# Reshaping a minibinder against a bacterial RES domain protein

The starting design is an 88-residue minibinder that rests its third and fourth helices, and the loop between them, against a bacterial RES domain-containing protein. All structures and outcomes described here are computed predictions, not laboratory measurements.

Target sequence: MTHRRLPDGLTAWRIGDPEGRFEIWSDGGARLAGGRWHLAGDPVIYASASYATAMLEKLAHFQGLLPTGQHFIEIAVPAGTAYEVFAEHQAPDWRAPGSPGAAAFGHRWAQEGRSALLLVPSAIAPMERNVLFNTAHPDFAAIRPGLETPVWWDSRLFGG

Starting binder: EKTLLELGMEVVQAVAEDPSLADKLLEKFKQAIREKAAEKGVDIPEELVDNAIKFVEIEIKAGGKFGDDDQSNDTVEYLAKLEDKIEQ

Modelled complex:
């Protein structure tokens, strides 16, 4: 049974909270609707292993309609936190939109409480990784979000 | 009584079936948010309503596949949190 623990801390990044009105550090969206790596109801939060990947995820989703006033949090994951790394053979269809294999894999990871982190490839930037947090895992309590900070979006990103 | 998420999903589905309805249905959704807030006596800043419309427009452009991202679905989360703010 895999129970790898981070030898050093890890930093992850999450963007949200347009206009500074709603908390970014929340699993509320995942509980209401499924995603690539989870089923509706799962206690998960998505983030990216780099700030640039977090920006790409938003740009890919919001082209032309980006909500104003978005913020980011830097997420500090302490050394010793349990983690798992997804391997492509575990769900070979993971890149396909609505991948049943990827969603089932993430769901089982969360329900079985295997680790607090699941490292997955980013479909938009596959050489980079996204991070899922299991908010129900015992190690989650030690994971700390930083202050919500406004995202600066260079105007050249929007053709304007 | 339908949630804002349910109403938003209905708009996205209806526009997918008939794109000419987009302006009309988005305006009705905007008014539905305001009506829900008024029924609860909650004053919702207009920028929150405008952002809800932007999120639904994004889902229309994406073909109505809520939750198809590598991250938690921002539209789902936003509409649910807006509902929570109204319901307090």
């Amino acid at each position: 049974m895999t129970h790898r623990r981070l030898p050093d801390g890890l930093t992850a990044w999450r963007i949200g909270d347009p206009e500074g009105r709603f908390e970014i550090w929340s699993d509320g969206g995942a509980r209401l609707a499924g995603g690539r790596w989870h089923l509706a109801g799962d206690p998960v939060i998505y983030a990216s292993a780099s700030y640039a990947t977090a920006m790409l995820e938003k740009l890919a989703h919001f082209q032309g309609l980006l909500p104003t006033g978005q913020h980011f949090i830097e997420i500090a994951v302490p050394a010793g936190t349990a983690y798992e790394v997804f391997a492509e053979h575990q769900a070979p269809d993971w890149r396909a939109p609505g991948s049943p294999g990827a969603a089932a894999f993430g769901h089982r990871w969360a329900q079985e409480g295997r680790s607090a982190l699941l490292l997955v490839p980013s479909a938009i930037a596959p050489m980079e990784r996204n991070v899922l947090f299991n908010t129900a895992h015992p190690d989650f309590a030690a994971i700390r979000p930083g202050l919500e900070t406004p995202v600066w979006w260079d105007s050249r990103l929007f053709g304007g | 009584e339908k949630t804002l998420l349910e109403l938003g999903m209905e708009v996205v589905q209806a526009v997918a079936e008939d794109p000419s309805l987009a302006d009309k249905l988005l305006e009705k959704f905007k008014q539905a948010i305001r009506e829900k807030a008024a029924e609860k006596g909650v004053d919702i800043p207009e920028e929150l309503v405008d952002n809800a419309i932007k999120f639904v427009e994004i889902e229309i452009k994406a073909g109505g596949k809520f939750g198809d991202d590598d991250q938690s679905n921002d539209t789902v989360e936003y509409l649910a949190k807006l509902e929570d703010k109204i319901e307090q």

On binder helix 3, Ile58 lies against target Phe62 and Leu65, while Glu59 hydrogen-bonds to target His61. Helix 4 forms salt bridges from Asp70, Asp74 and Glu77 to target Arg36, Lys58 and Arg14, respectively. Each candidate is built from the best design so far, the incumbent, and compared with it.

## 1. D68E

The loop substitution D68E is predicted to be tolerated, with no clear gain, so the starting design remains the incumbent. Asp68 hydrogen-bonds to the backbone of target Gly98. The longer glutamate rests against Gly98 and bonds through its own backbone to target Arg36, apparently an even trade that preserves the charge.

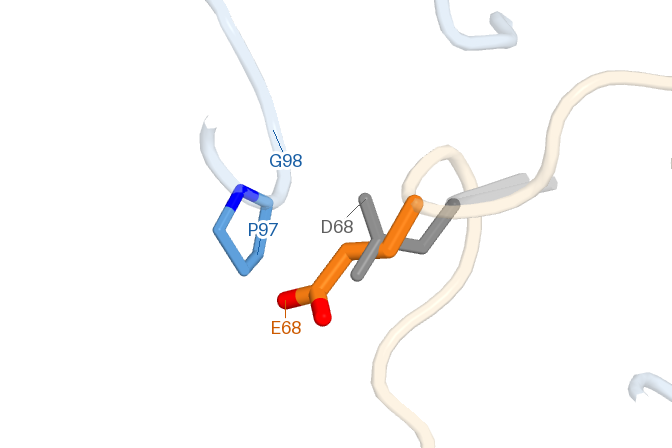
D68E near target Pro97 and Gly98, with the old side chain gray, the new one orange and target residues blue. The close-ups each come from a single predicted structure, whose polar contacts are dashed; only those that persist from model to model count as bonds in the text.

## 2. I58L, K61F, K81R

I58L and K61F in helix 3, with K81R in helix 4, are expected to reduce affinity and are dropped. In the incumbent, Ile58 covers target Phe62 and Leu65, Lys61 grazes target Gln63, and Lys81 engages target Phe22 and the Glu23 backbone. The candidate cannot be placed reliably, so contacts cannot show which substitution is responsible.

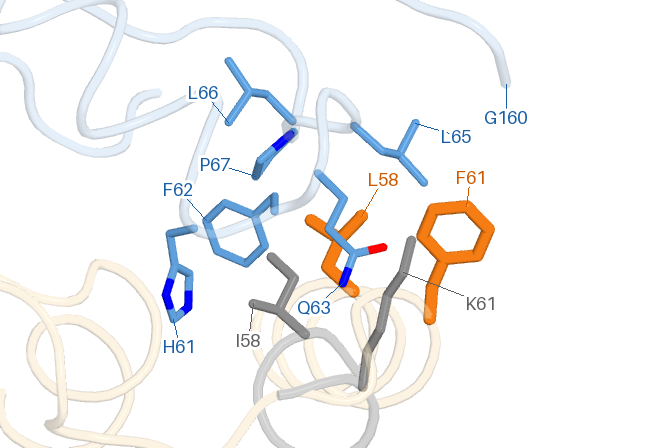
I58L and K61F near target His61, Phe62, Gln63 and Leu65.

## 3. D70Q, Y78K

Pairing D70Q with Y78K in helix 4 is expected to enhance affinity greatly, and this candidate becomes the incumbent. Asp70 pairs with target Arg36 but also sits near the negatively charged target Glu57. Neutral glutamine only brushes target Tyr46 and Glu57. At position 78, tyrosine's contact with target Phe22 gives way to a salt bridge between lysine and target Asp17.

The binder shifts, and its Asp69 inherits both the Arg36 bridge and the proximity to Glu57. A better match to the target's acidic residues plausibly explains the gain, though neither substitution is tested alone.

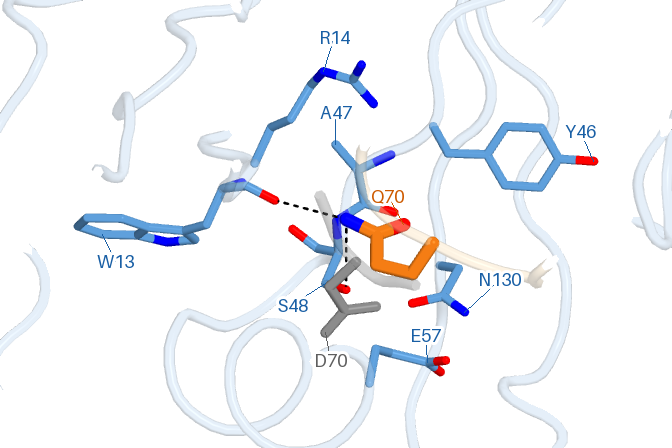
D70Q near target Tyr46, Glu57 and Asn130, with the old binder laid onto the new pose.

## 4. E59K, Q71H, N73F

With E59K in helix 3 and Q71H and N73F in helix 4, the candidate is a far poorer predicted binder. The incumbent, which stays, bonds Glu59 to target His61 and touches that residue lightly with Asn73. Its Gln71 nestles among target Arg14, Ile15, Ala54 and Lys58. Charge reversal or the added rings could disrupt this fit, but no dependable pose emerges to confirm it.

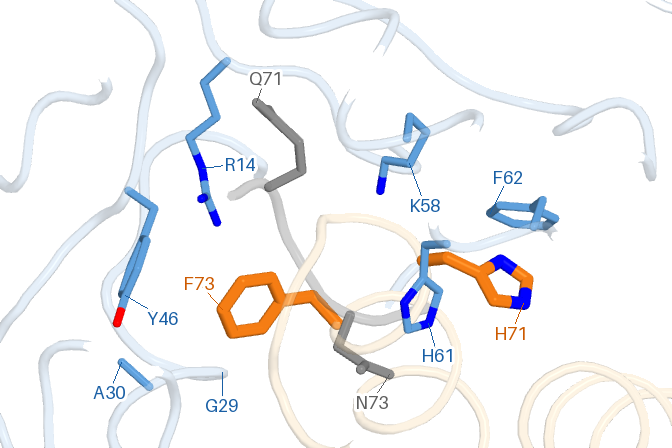
Q71H and N73F laid onto the earlier pose, near target Arg14, Lys58 and His61.

## 5. E59T, D68I, Q71I

E59T, D68I and Q71I, spanning the loop and its flanking helices, are predicted to be severely damaging and are discarded. Binder Asp68 only skims target Gly35 and Arg36, but Glu59 and Gln71 hydrogen-bond to target His61 and the Ile15 backbone. Threonine has less reach than glutamate, and isoleucine's side chain cannot hydrogen-bond. Both bonds may therefore be lost, although the candidate's placement is uncertain.

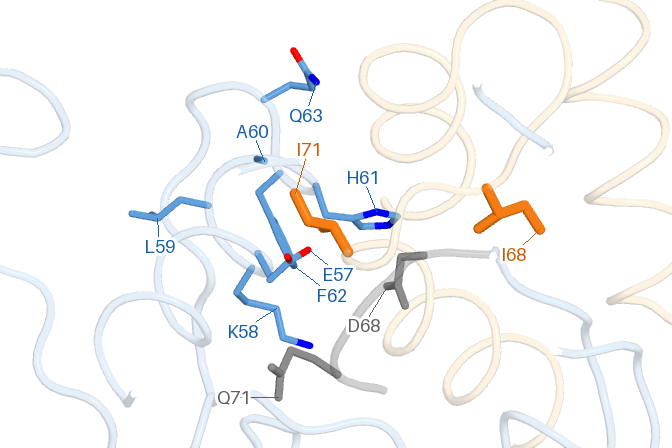
Q71I and D68I laid onto the earlier pose, near target Glu57, Lys58 and His61.

## 6. L5F

On its own, L5F in helix 1 is expected to hurt, so leucine stays. Leu5 leans on target Leu32, whereas phenylalanine meets target Ala33. The aromatic ring may fit this spot less well than a leucine does, and a new backbone bond between binder Asp68 and target Arg36 seems insufficient to compensate.

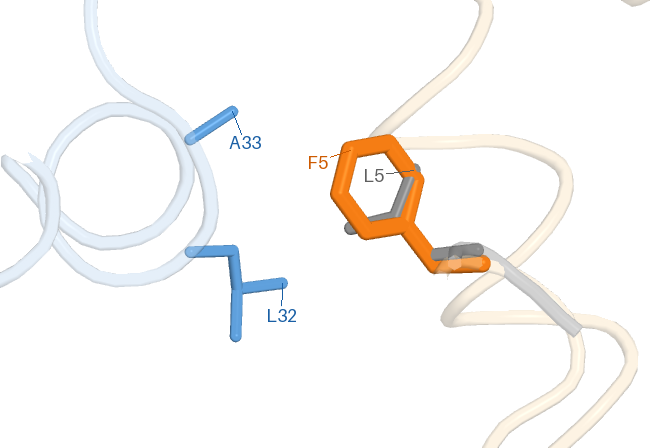
L5F beside target Leu32 and Ala33.

## 7. F66W, D74E

Combining F66W in the loop with D74E in helix 4 is expected to reduce affinity sharply, and the incumbent stands. Either ring at position 66 scarcely reaches target Gly34. Asp74 bridges to target Lys58, touches target Phe62 and hydrogen-bonds to the target's Gln70. Glutamate keeps the bridge but turns toward target Gly16 and Asp17 as the pose shifts. Its extra length may push the helix out of position.

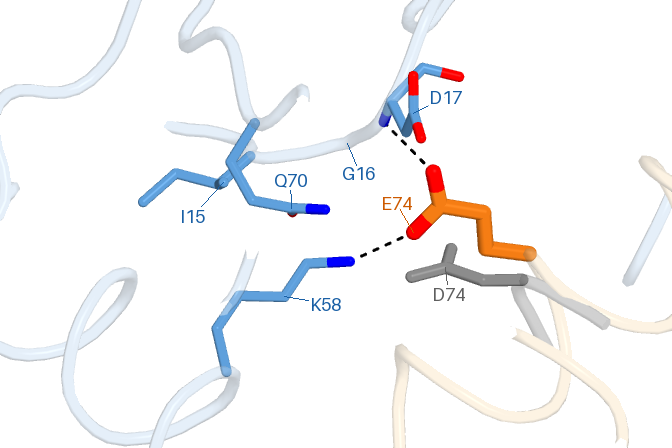
D74E near target Gly16, Asp17 and Lys58, with the old binder laid onto the new pose.

## 8. E59S, Q70H, A80I

E59S in helix 3, with Q70H and A80I in helix 4, yields a much poorer predicted binder that is set aside. Ser59 loses the bond to target His61, while Ile80 meets target Arg21 as alanine does. His70 engages target Ala47, Ser48 and Glu57, but binder Leu5 and Ile58 lose target Leu32 and Leu65, respectively. The new contacts seem to come at the cost of more useful ones.

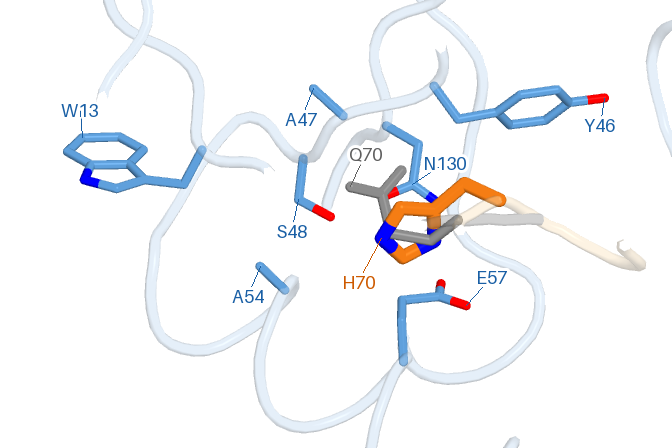
Q70H among target Tyr46, Ala47, Ser48 and Glu57.

## 9. K61Q, D74E, V76T

Together, K61Q in helix 3 and D74E and V76T in helix 4 are expected to hurt badly, and none is kept. Binder Lys61 has little contact to lose at target Gln63. The other substitutions lengthen the partner of target Lys58 and put a hydroxyl where valine meets the nonpolar target Leu32. Either could be costly, but without a reliable pose this remains conjecture.

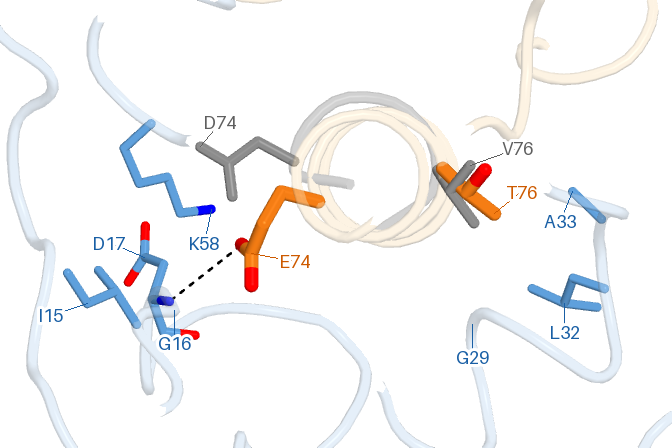
D74E and V76T near target Asp17, Leu32 and Lys58.

## 10. D69L

D69L in the loop is predicted to be advantageous and joins the incumbent. Aspartate here bridges to target Arg36 but lies close to target Glu57. Leucine gives up the bridge and settles against Glu57 and target His61, while binder Gly67 gains a backbone bond with Arg36. This single substitution suggests that nonpolar contact and relief from charge repulsion outweigh the salt bridge.

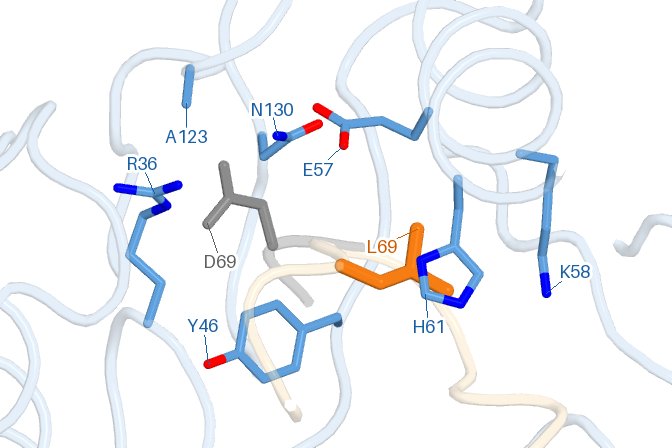
D69L among target Arg36, Glu57 and His61.

## 11. A62S, K65H, Q71G

A62S in helix 3, K65H in the loop and Q71G in helix 4 are jointly expected to help, and all are carried forward. Position 62 stays in faint contact with target His61 and Gln63, and position 65 moves from target Pro97 to Gly98.

In the outgoing incumbent, Gln71 bonds to target Ser48 and the backbones of target Trp13 and Ile15. Glycine replaces these with a backbone bond to His61, and binder Glu59 gains packing against that histidine. Removing the side chain may let the helix seat differently, but the credit belongs to the set.

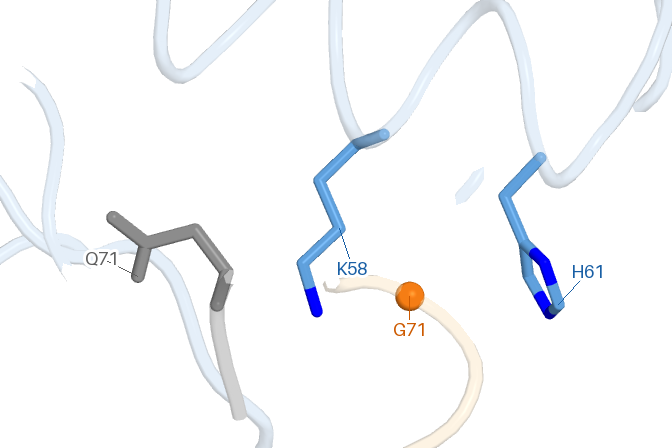
Q71G near target Lys58 and His61, with the old binder laid onto the new pose.

## 12. N73D, E77L, K81I

The helix 4 substitutions N73D, E77L and K81I are predicted to be highly damaging, leaving the incumbent in place. Binder Asn73 hardly touches the target, but Glu77 bonds to the backbone of target Arg21 and Phe22, and Lys81 to that of target Glu19. Hydrocarbon side chains cannot supply those bonds, which may be why no convincing pose appears.

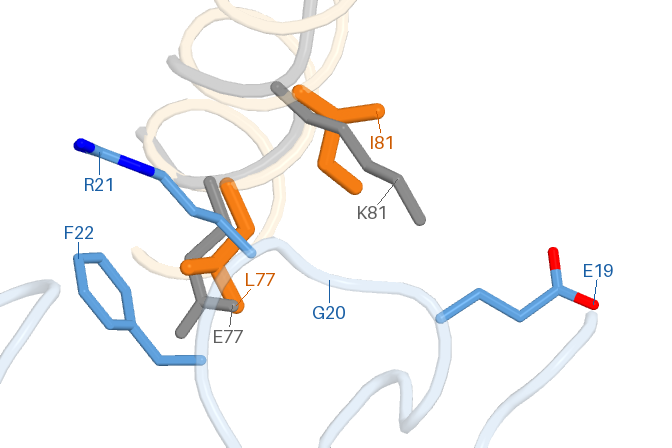
E77L and K81I beside target Glu19, Gly20, Arg21 and Phe22.

## 13. L5M, T75S, A80L

L5M in helix 1, plus T75S and A80L in helix 4, makes a far poorer predicted binder and is not retained. In the incumbent, Leu5 meets target Leu32, Thr75 grazes target His61, and Ala80 sits against target Arg21. A larger residue at position 80 might crowd the arginine, but the modelled complex is too uncertain to identify a cause.

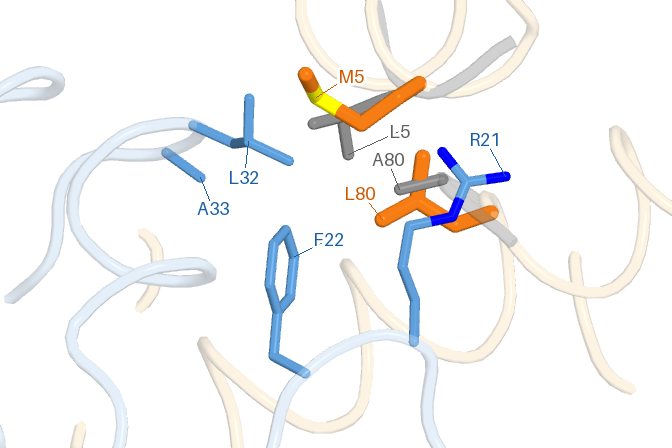
A80L and L5M near target Arg21, Phe22, Leu32 and Ala33.

## 14. K61L, G71T, S72Q

Introducing K61L in helix 3 with G71T and S72Q in helix 4 is expected to reduce affinity greatly, so the incumbent holds. Leu61 rests against target Gln63 in place of a backbone bond. Thr71 and Gln72 bond to the backbones of target Ile15 and Asp17, but position 71 loses its bond to target His61, and binder Leu69 leaves target Ile124. The added bulk may unseat the neighboring loop.

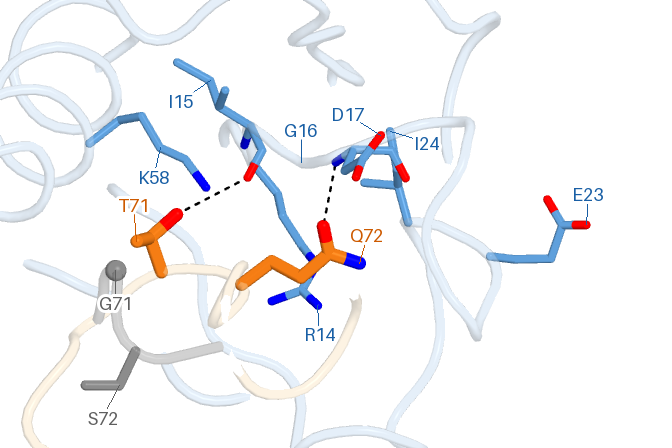
S72Q and G71T near target Ile15, Asp17 and Lys58, with the old binder laid onto the new pose.

## 15. D74A, V76L, K81E

D74A, V76L and K81E, all in helix 4, are expected to hurt severely and are dropped. Alanine cannot keep the salt bridge to target Lys58, and leucine enlarges a side chain fitted against target Gly29, Leu32 and Ala33. Glu81 brings negative charge to a position beside target Glu19. Each is a plausible liability, though no trustworthy pose is available to check.

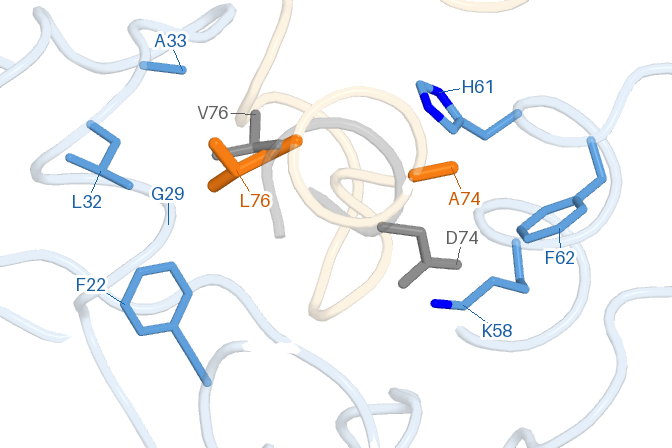
V76L and D74A near target Gly29, Leu32, Ala33 and Lys58.

## 16. I58M, E59L

In helix 3, I58M with E59L is predicted to be very damaging, and neither is adopted. Methionine retains isoleucine's contacts with target Phe62 and Leu65 but not with target His61. Leu59 loses glutamate's bond to that histidine and finds no steady partner. A weaker hold on His61 is a likely explanation, to which both substitutions may contribute.

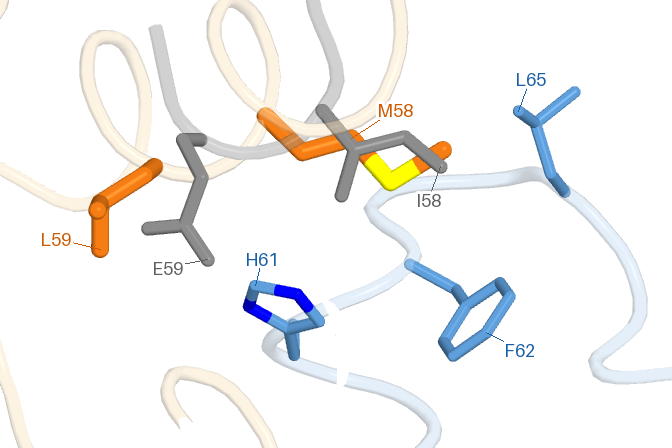
I58M and E59L beside target His61, Phe62 and Leu65.

## 17. V49I, E77N

The candidate carrying V49I in helix 3 and E77N in helix 4 is a much poorer predicted binder, so the incumbent remains. Position 49 has no consistent target contact in either form. Asn77 keeps the bond to the backbone of target Arg21 but loses target Phe22. The pose shifts, and binder Ile58 leaves target Phe62 and Leu65. The shorter, neutral side chain may anchor less well, although V49I could also act from within the binder.

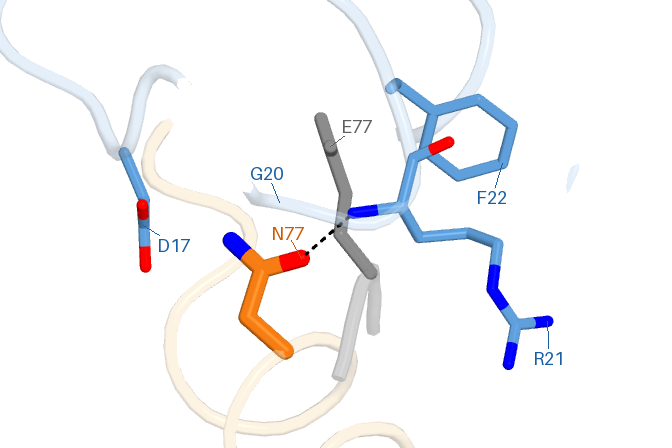
E77N near target Asp17, Gly20, Arg21 and Phe22.

## The resulting design

The best design is candidate 11, which carries A62S, K65H, D69L, D70Q, Q71G and Y78K. It is a far better predicted binder than the start, with a confidently modelled interface.

Final binder: EKTLLELGMEVVQAVAEDPSLADKLLEKFKQAIREKAAEKGVDIPEELVDNAIKFVEIEIKSGGHFGDLQGSNDTVEKLAKLEDKIEQ

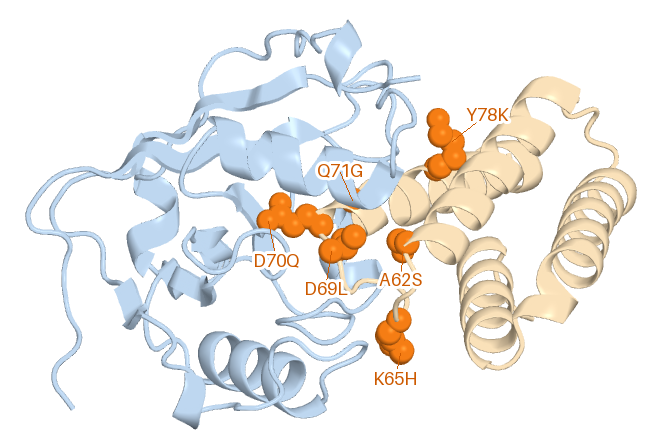
The whole final complex, with the target pale blue, the binder pale orange and side chains that differ from the start as orange spheres.

## What the predictions favor

Near target Glu57, the predictions favor uncharged binder residues. Nonpolar Leu69 ends up against target Ala60, His61 and Ile124, while polar Gln70 contacts target Tyr46 and Glu57 and bonds to target Asn130. Around target His61, they favor a branched hydrophobic Ile58, a hydrogen-bonding Glu59 and a minimal Gly71.

Along binder helix 4, the preferred pattern is a short acid at 74 for target Lys58, and Glu77, a small Ala80 and Lys81 for the target loop from Glu19 to Phe22. Binder Leu5 and Val76 give target Leu32 aliphatic partners.

The predictions argue against acids facing target Glu57, phenylalanine at binder position 5, and replacing binder Glu59, Asp74 or Glu77, since every candidate altering one of those three fares far worse. Most of these preferences are inferred from grouped substitutions, and those for leucine at positions 5 and 69 have the most direct support.